Swapping antibody residues against a GNAT acetyltransferase

The target is a GNAT family acetyltransferase from Abiotrophia: MPDKQDVEVIIRQAEVGDARAILGMLSQIRQESPYVVLADNADDVEAQVTIIEQYDQHPHALMLVSEVDGQLVGFATVQPQNLPALAHVAEIGVCLIAEYWGYGIGSLLMETMLDFAQEVGLRVLHLEVIADNLPAIGLYKKFDFQERGRLTQRVARGGRYYDTILMEHVLRDADQ

The starting antibody Fv, with heavy (HC) and light (LC) chains each numbered sequentially: VH: EVQLQQSGTVLARPGASVKMSCEASGYSRTKYYVHWVKQRPGQGLEWIGAIFTLVGSASYIQKFKGKAKLTAVTSTTSVYMELSSLTNEDSAVYYCTLRLGIAGDPYWGQGTLVTVSA VL: EIVLTQSPVTLSVTPGDSVSLSCRASRDLSYFLHWFQQTSHESPRLLIKYASKLESGIPSRFSGSGSGTDFTLSINSVETEDFGMYFCQQRYSSKHTFGGGTKLEIK

Predicted structure:
């Protein structure tokens, strides 16, 4: 286990050279948790490169990774909506390798995404989380996300069905 | 139209510290990070580290951990590198570089010459 | 950390010659390798990105090839302005290390 007091965490934007490492990290996270829904495309590096480039080019999008001793351990996204009428809204997501929970990395990723969202003029952030994922819900509530709804049997995995919770955070106007 | 202006030449004594700056203009302030590169006279390029200016998160190659410290001021476009415990090995030109996005062309500063002599 | 080994260290040629410069990586980089040129006391110039993509404004006599651990920069018919230093740089990891360089000089 890493020493929590000596762990240096780096938060940074994903780069195209990270594509393979990101796929490996997400594959591990998918295997560790029943509460994380990730696409099953673990070896499609070129698709991941394209996704990284798309996030880089979009002014309201952000893809973050967290690093500990050169290993990617966390992943976060700010994903804007495609329709012009929704240009002020973005969906967020956060996930971490299980070994690295408890170091405050999730909070650093959240702070970074919120700072970014404020800077680029987004007005509302939202997310969908499996209802049983209490650690993630706790993290989102810490950052003033509020529950707005529950979707029944939204996710199927391992022969089981899981409800999800819709949460949102309304950002303050930059003029305030 | 992106321009990187670096601070001027530094003459320093062994054991001292120097702090140099890199100021960027002509670009949007979102989603960028600044890289630093060392080049000793007549020698090759060494990547030192980079800083993500939105949050001030820096990473370094092992050789420069404890030697270099990168900082950014979020209210300005300025990034700084501090070199500590200077030796003759630190005498070099130090470049900052910036890309507009991950895939964009790199922009380079003009370099800051540091000379360490007794 | 990733080590890039460039060879030869120095390459002496006559204008008009065609040359190849080698960069070998300590691990598989896929295609995440760039080539830079430094022909004066000015900042380096990007020539090739992602192993083989020619940067805008760079003459077509420059080309790049390779993947994995072995990469090559080729100059077809060297011109007088091409003499100088050439560096490979990896973009596989977030620590964008350089090779030691190859000096291209007039014979």
């Amino acid at each position: 286990m890493p020493d929590k007091q000596d762990v240096e965490v780096i938060i940074r934007q994903a780069e195209v050279g990270d594509a393979r490492a990101i796929l490996g990290m997400l594959s591990q996270i998918r295997q560790e948790s029943p509460y994380v829904v990730l696409a099953d495309n673990a070896d499609d590096v070129e698709a991941q490169v394209t996704i990284i480039e798309q996030y880089d080019q979009h002014p309201h999008a952000l893809m973050l990774v967290s690093e500990v001793d050169g290993q990617l351990v966390g992943f976060a996204t700010v994903q804007p909506q495609n329709l012009p009428a929704l240009a002020h809204v973005a969906e967020i997501g956060v996930c971490l390798i299980a070994e690295y929970w408890g170091y405050g990395i999730g909070s650093l990723l959240m702070e970074t995404m919120l700072d970014f969202a404020q800077e680029v003029g987004l007005r509302v952030l939202h997310l969908e989380v499996i209802a049983d994922n209490l650690p993630a819900i706790g993290l989102y509530k810490k950052f003033d996300f509020q529950e707005r709804g529950r979707l029944t049997q939204r996710v199927a995995r391992g022969g089981r069905y899981y409800d999800t919770i819709l949460m949102e955070h309304v950002l303050r106007d930059a003029d305030q | 139209e992106v321009q990187l202006q670096q601070s001027g030449t530094v003459l320093a004594r062994p054991g001292a510290s120097v702090k140099m700056s890199c100021e960027a203009s002509g670009y949007s302030r979102t989603k960028y990070y600044v890289h630093w590169v060392k080049q000793r006279p007549g020698q090759g390029l060494e990547w030192i580290g980079a800083i993500f200016t939105l949050v001030g998160s820096a990473s370094y190659i092992q050789k420069f951990k404890g030697k270099a410290k990168l900082t950014a001021v979020t209210s300005t476009t300025s990034v700084y590198m501090e070199l500590s415990s200077l030796t003759n090995e630190d005498s070099a030109v130090y470049y900052c570089t910036l890309r507009l996005g991950i895939a964009g062309d790199p922009y380079w500063g003009q370099g800051t010459l540091v000379t360490v002599s007794a | 950390e990733i080590v890039l080994t460039q060879s030869p260290v120095t390459l002496s040629v006559t204008p008009g010659d065609s040359v190849s410069l080698s960069c070998r990586a300590s691990r598989d980089l896929s295609y995440f390798l760039h080539w830079f040129q430094q022909t004066s006391h000015e900042s380096p110039r990007l020539l090739i990105k992602y192993a083989s993509k020619l940067e805008s404004g760079i003459p077509s006599r420059f080309s790049g090839s390779g993947s994995g651990t072995d990469f090559t920069l080729s100059i077809n018919s060297v011109e007088t302005e091409d003499f100088g230093m050439y560096f490979c740089q990896q973009r596989y990891s977030s620590k964008h290390t350089f090779g030691g360089g190859t000096k291209l000089e007039i014979k």

Every structure and binding outcome here comes from computation rather than experiment.

Q: Is HC I102T likely to hurt the interaction with the target?

A: No, predicted binding stays about the same. In CDR-H3, isoleucine rests against target E15 and D56. Threonine gives up that packing but keeps the hydrogen bond from its backbone to D56, which may be the part that matters. The starting design remains the baseline.

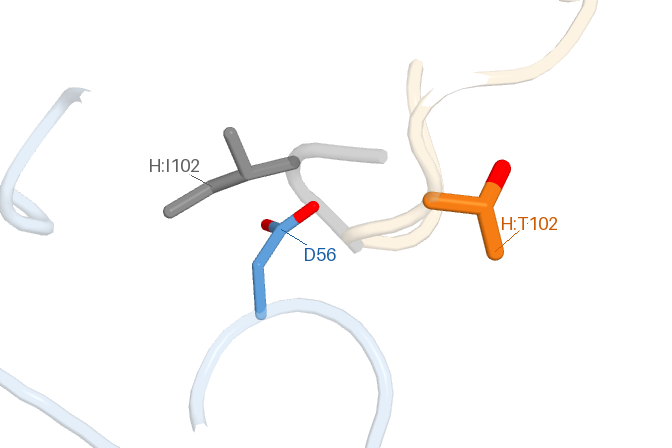
HC I102T beside target D56, with the old side chain overlaid in gray, the new one in orange and the target in blue. Throughout, dashed lines are the polar contacts of just the one model drawn; a bond that most other predictions lack is treated as absent in the text.

Q: Is it true that HC S57P would leave binding unaffected?

A: No, predicted binding drops sharply. This CDR-H2 serine hydrogen-bonds to the backbone of I11, on a target strand. The variant cannot be placed reliably, but proline lacks the hydroxyl and restricts the loop's shape, and either could be costly. The serine stays.

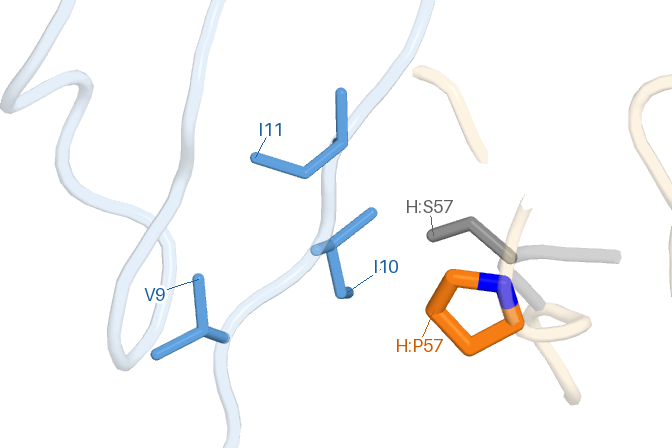
HC S57P beside target V9, I10 and I11.

Q: Does HC F52S + HC I102L + LC F32T + LC Y92F bind more tightly than the baseline?

A: No, it is predicted to bind less tightly and is dropped. In the baseline, HC F52 touches target R12, L64 and T112, and LC F32 covers target V16, G17 and V49, while LC Y92 only grazes the surface. Losing the two well-seated rings is a plausible cause, though four swaps and an uncertain pose leave the blame open.

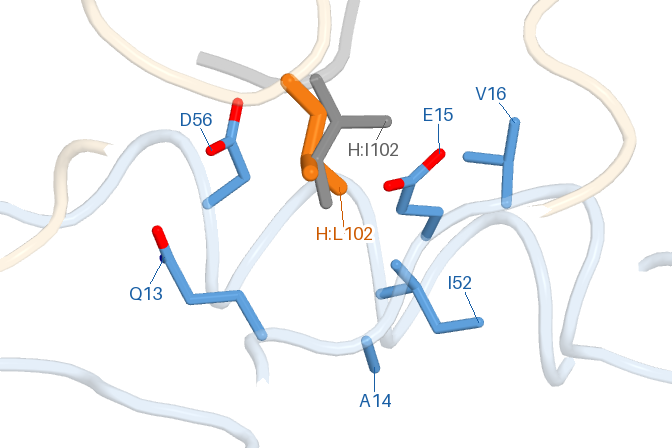
HC I102L among target Q13, E15, V16 and D56.

Q: If we introduce HC S59R, should we expect the binder to improve?

A: No, expect a decline. The small CDR-H2 serine lies against target I10. Arginine may be too bulky there, although no dependable model of the complex emerges to show it. The baseline holds.

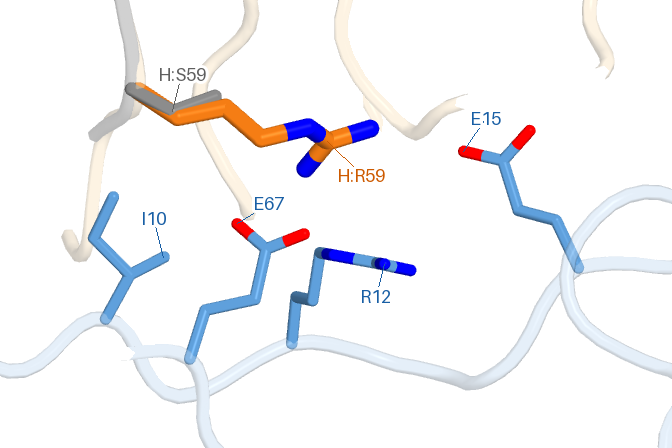
HC S59R overlaid on the earlier pose, near target I10, R12, E15 and E67.

Q: Is HC V55S harmful or helpful?

A: Very helpful, according to the prediction. Valine in CDR-H2 leans on T112 in a target helix. Serine instead meets target I11 and hydrogen-bonds to its backbone, while HC F52 gains contact with target Q13 and HC S57 with target I10. A second hydroxyl on this strand probably anchors the loop better. This becomes the baseline.

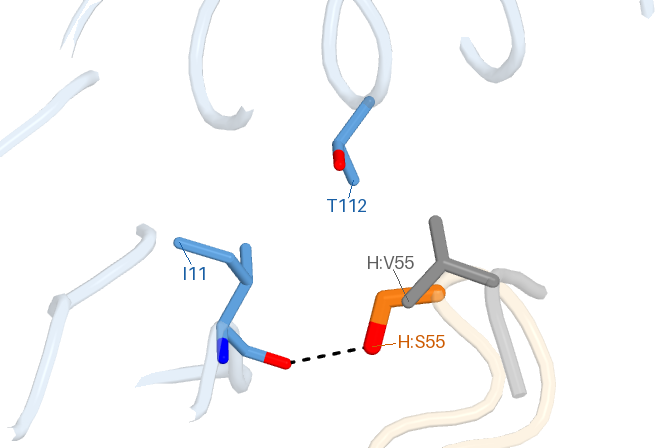
HC V55S with target I11 and T112.

Q: Could you tell me whether HC S57L is likely to hurt the interaction?

A: Yes, it is predicted to hurt. Leucine still touches target I10 and I11 but cannot make serine's hydrogen bond to the I11 backbone. New contacts elsewhere, including a salt bridge from HC K65 to target E8, apparently do not compensate. The swap is discarded.

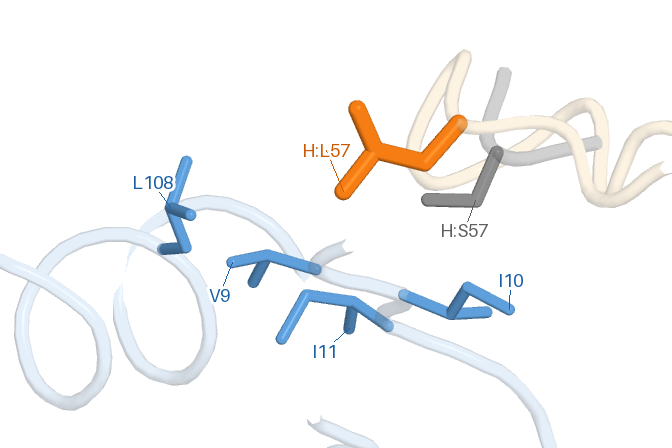
HC S57L near target V9, I10, I11 and L108.

Q: Would HC K31E + HC I102F leave binding unaffected?

A: No, computed binding falls steeply, and the baseline stands. In CDR-H1, HC K31 hydrogen-bonds to the backbone of target Y55, H58 and A61. Backbone carbonyls welcome lysine's positive tip and would repel glutamate. Phenylalanine might also crowd target I52 and D56, where HC I102 sits. Neither idea is tested alone, and the variant's placement is unresolved.

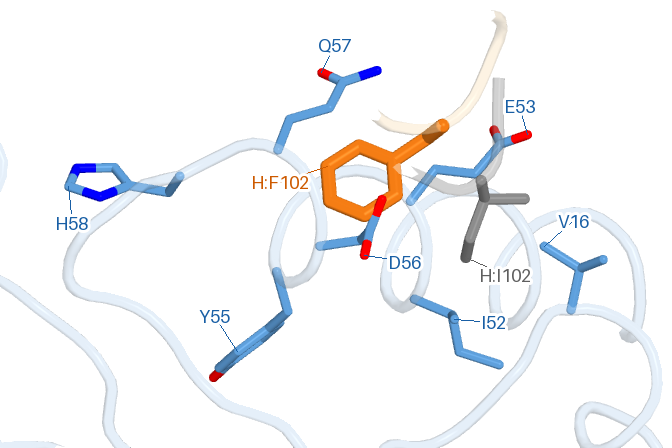
HC I102F overlaid on the earlier pose, near target V16, I52, Y55 and D56.

Q: Does HC T30V + HC K31L + HC S57H + LC S94T bind more tightly than the baseline?

A: No, far less tightly in the prediction, so none is kept. In the baseline, HC T30 touches target E119 and LC S94 touches target R12. The more drastic swaps replace HC K31 and HC S57, both of which bond to the target's backbone. They are the natural suspects, but there is no trustworthy pose to check.

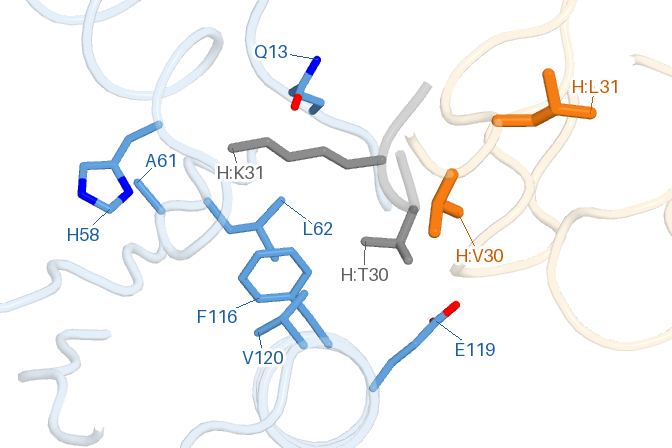
HC K31L + HC T30V overlaid on the earlier pose, near target H58, A61, F116 and E119.

Q: If we introduce HC L54I + LC S30D, should we expect an improvement?

A: Yes, improvement is expected. In CDR-L1, a serine with no steady partner becomes an aspartate that forms a salt bridge with target R20. In CDR-H2, isoleucine keeps leucine's contact with target F116 but leaves T112. Elsewhere, HC R29 gains a salt bridge and a hydrogen bond to target D56, while HC Y33 and LC H96 lose hydrogen bonds. The new charge pairs may explain the gain, though neither swap is isolated. Both enter the baseline.

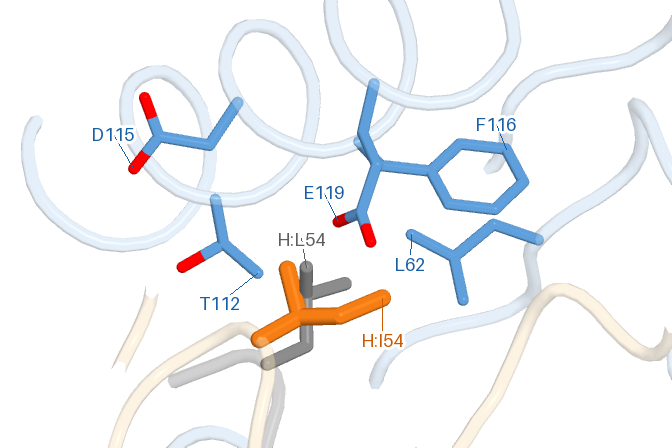
HC L54I near target L62, T112 and F116.

Q: Is HC S55R harmful or helpful?

A: Harmful, the prediction suggests. Arginine reaches target E111 for a salt bridge and still touches T112, but abandons I11 and its backbone hydrogen bond. That short link to the strand seems worth more than the charge pair, so serine stays.

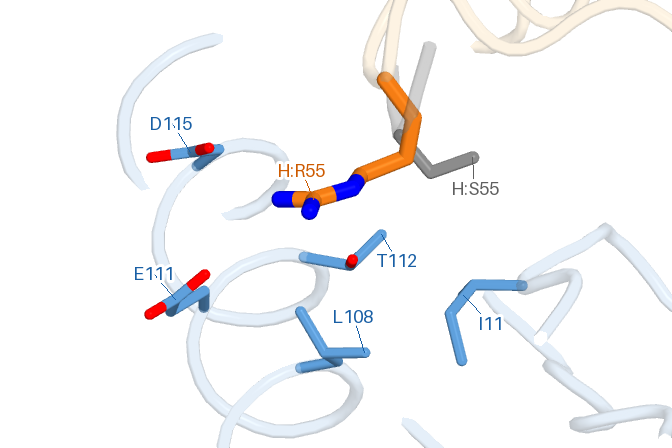
HC S55R with target I11, E111 and T112.

Q: Is HC F52E + HC A58S likely to hurt the interaction?

A: Yes, the predicted loss is large. The HC F52 ring lies against target R12, Q13 and L64, whereas glutamate holds only Q13, with a hydrogen bond. HC R29 also loses its grip on target D56. HC 58 has little contact before or after, so placing a charge near hydrophobic L64 looks the likelier cause, though it is unproven. Both swaps are dropped.

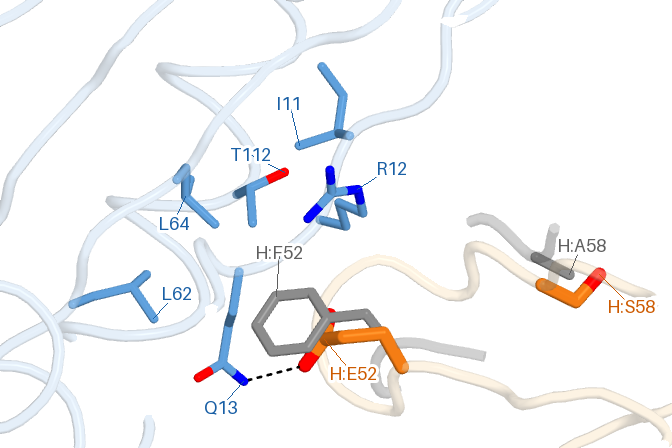
HC F52E + HC A58S with target R12, Q13, L62 and L64.

Q: Is it true that HC R29H + HC Y33I + HC I54Y + LC D30S would leave binding unaffected?

A: No, modelled binding is much weaker, and the baseline is unchanged. This step removes the side chains that form salt bridges with target D56 and R20, takes away the ring lying across target R12, Q13 and E15, and enlarges the residue facing target F116. The variant has no convincing pose, and these effects cannot be separated.

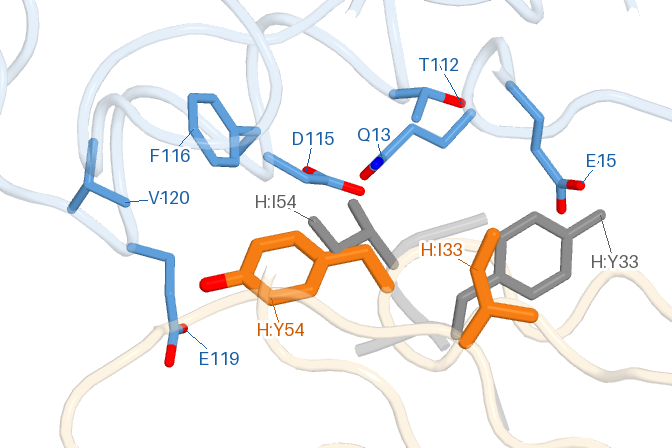
HC I54Y + HC Y33I with target Q13, E15, T112 and F116.

Q: Does the HC R29T variant bind more tightly than the baseline?

A: No, it is predicted to bind less tightly. This CDR-H1 arginine engages both the charge and the backbone of target D56. Short, neutral threonine finds no lasting partner, and HC T30 slips off target V120. LC H96 regains its hydrogen bond to target E15, but that seems insufficient. Arginine is retained.

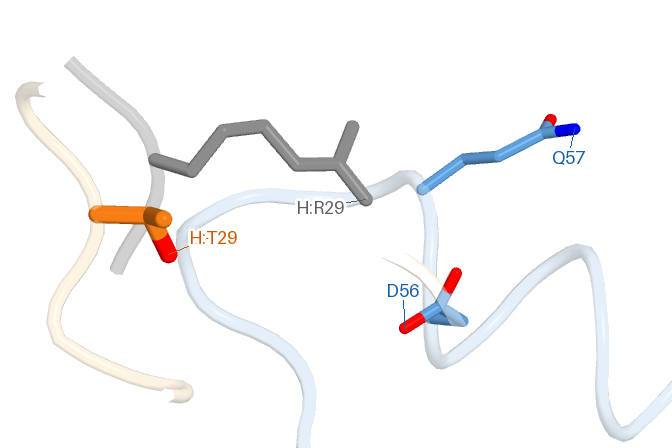
HC R29T near target D56 and Q57.

Q: If we introduce HC Y33H, should we expect the binder to improve?

A: Yes, expect a gain. The smaller CDR-H1 ring stays on target R12 and Q13 but releases E15, which hydrogen-bonds to LC H96 again. LC Y31 bonds to target E46 and HC S59 touches target I10, while light-chain contacts with target V49 and E53 disappear. Histidine may give its neighbours room, but this mixed trade does not clearly explain the result. The swap joins the baseline.

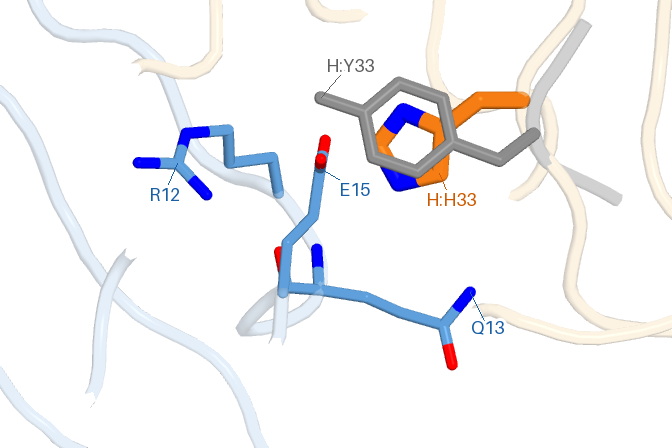
HC Y33H with target R12, Q13 and E15.

Q: Is HC H33S + HC F52Y + HC I102T + HC A103T harmful or helpful?

A: Helpful, by the prediction. In CDR-H3, both threonines hydrogen-bond to target D56 through side chain and backbone. HC T102 also bonds to the backbone of target A14, and HC T103 reaches target E53, where alanine had no steady contact. HC S33 loses touch with the target, HC Y52 settles on target I10 and R12, and HC I54 picks up target L62 and L64. The polar network is an appealing explanation, but HC I102T alone was neutral earlier, so credit belongs to the combination. All four are kept.

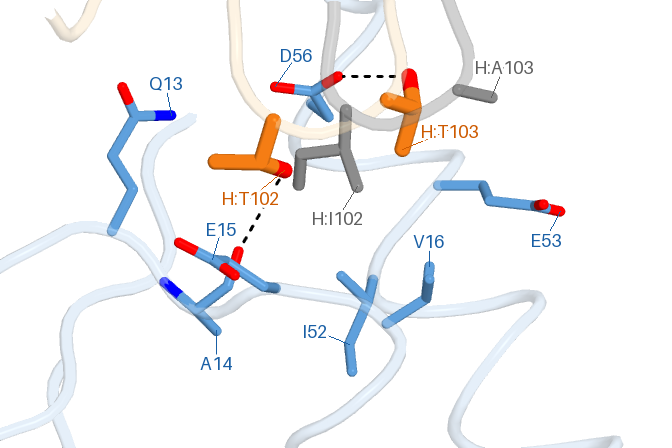
HC I102T + HC A103T with target A14, E15, E53 and D56.

That step gives the best design overall, predicted to bind far better than the start. It carries HC H33S on top of HC Y33H, along with HC F52Y + HC L54I + HC V55S + HC I102T + HC A103T + LC S30D: VH: EVQLQQSGTVLARPGASVKMSCEASGYSRTKYSVHWVKQRPGQGLEWIGAIYTISGSASYIQKFKGKAKLTAVTSTTSVYMELSSLTNEDSAVYYCTLRLGTTGDPYWGQGTLVTVSA VL: EIVLTQSPVTLSVTPGDSVSLSCRASRDLDYFLHWFQQTSHESPRLLIKYASKLESGIPSRFSGSGSGTDFTLSINSVETEDFGMYFCQQRYSSKHTFGGGTKLEIK

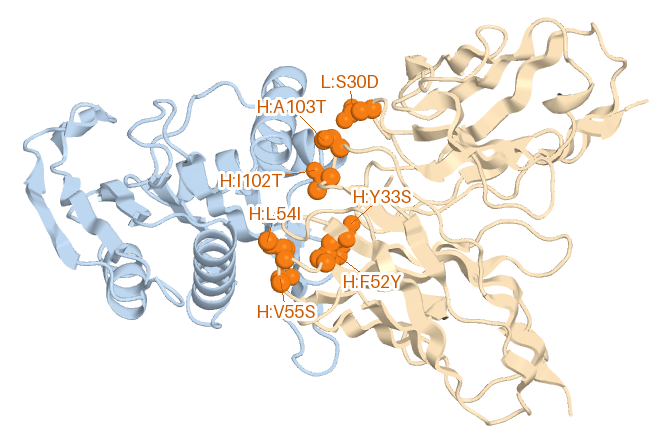
The final complex, with the target in pale blue, the binder in pale orange and side chains that differ from the start as orange spheres.

So what does this target want? The predictions favor hydrogen bonds to its backbone: serines at HC 55 and HC 57 for target I11, and lysine at HC 31 for the stretch from target Y55 to A61. Beside these anchors, they favor an aromatic ring at HC 52 against target R12 and an aliphatic side chain at HC 54 for the patch around target L62, L64 and F116.

In the combinations tried, threonines at HC 102 and HC 103 suit target D56, and aspartate at LC 30 suits target R20. LC F32 and LC Y50 cover target V16, while LC Y31 and LC H96 bond to target E46 and E15. HC 33 need not be large, and arginine is favored over threonine at HC 29, although it is not among the final contacts.

The predictions argue against replacing the CDR-H2 serines with proline or bulky residues, even for a new salt bridge. They also disfavor combinations that remove HC K31 or the ring at HC 52.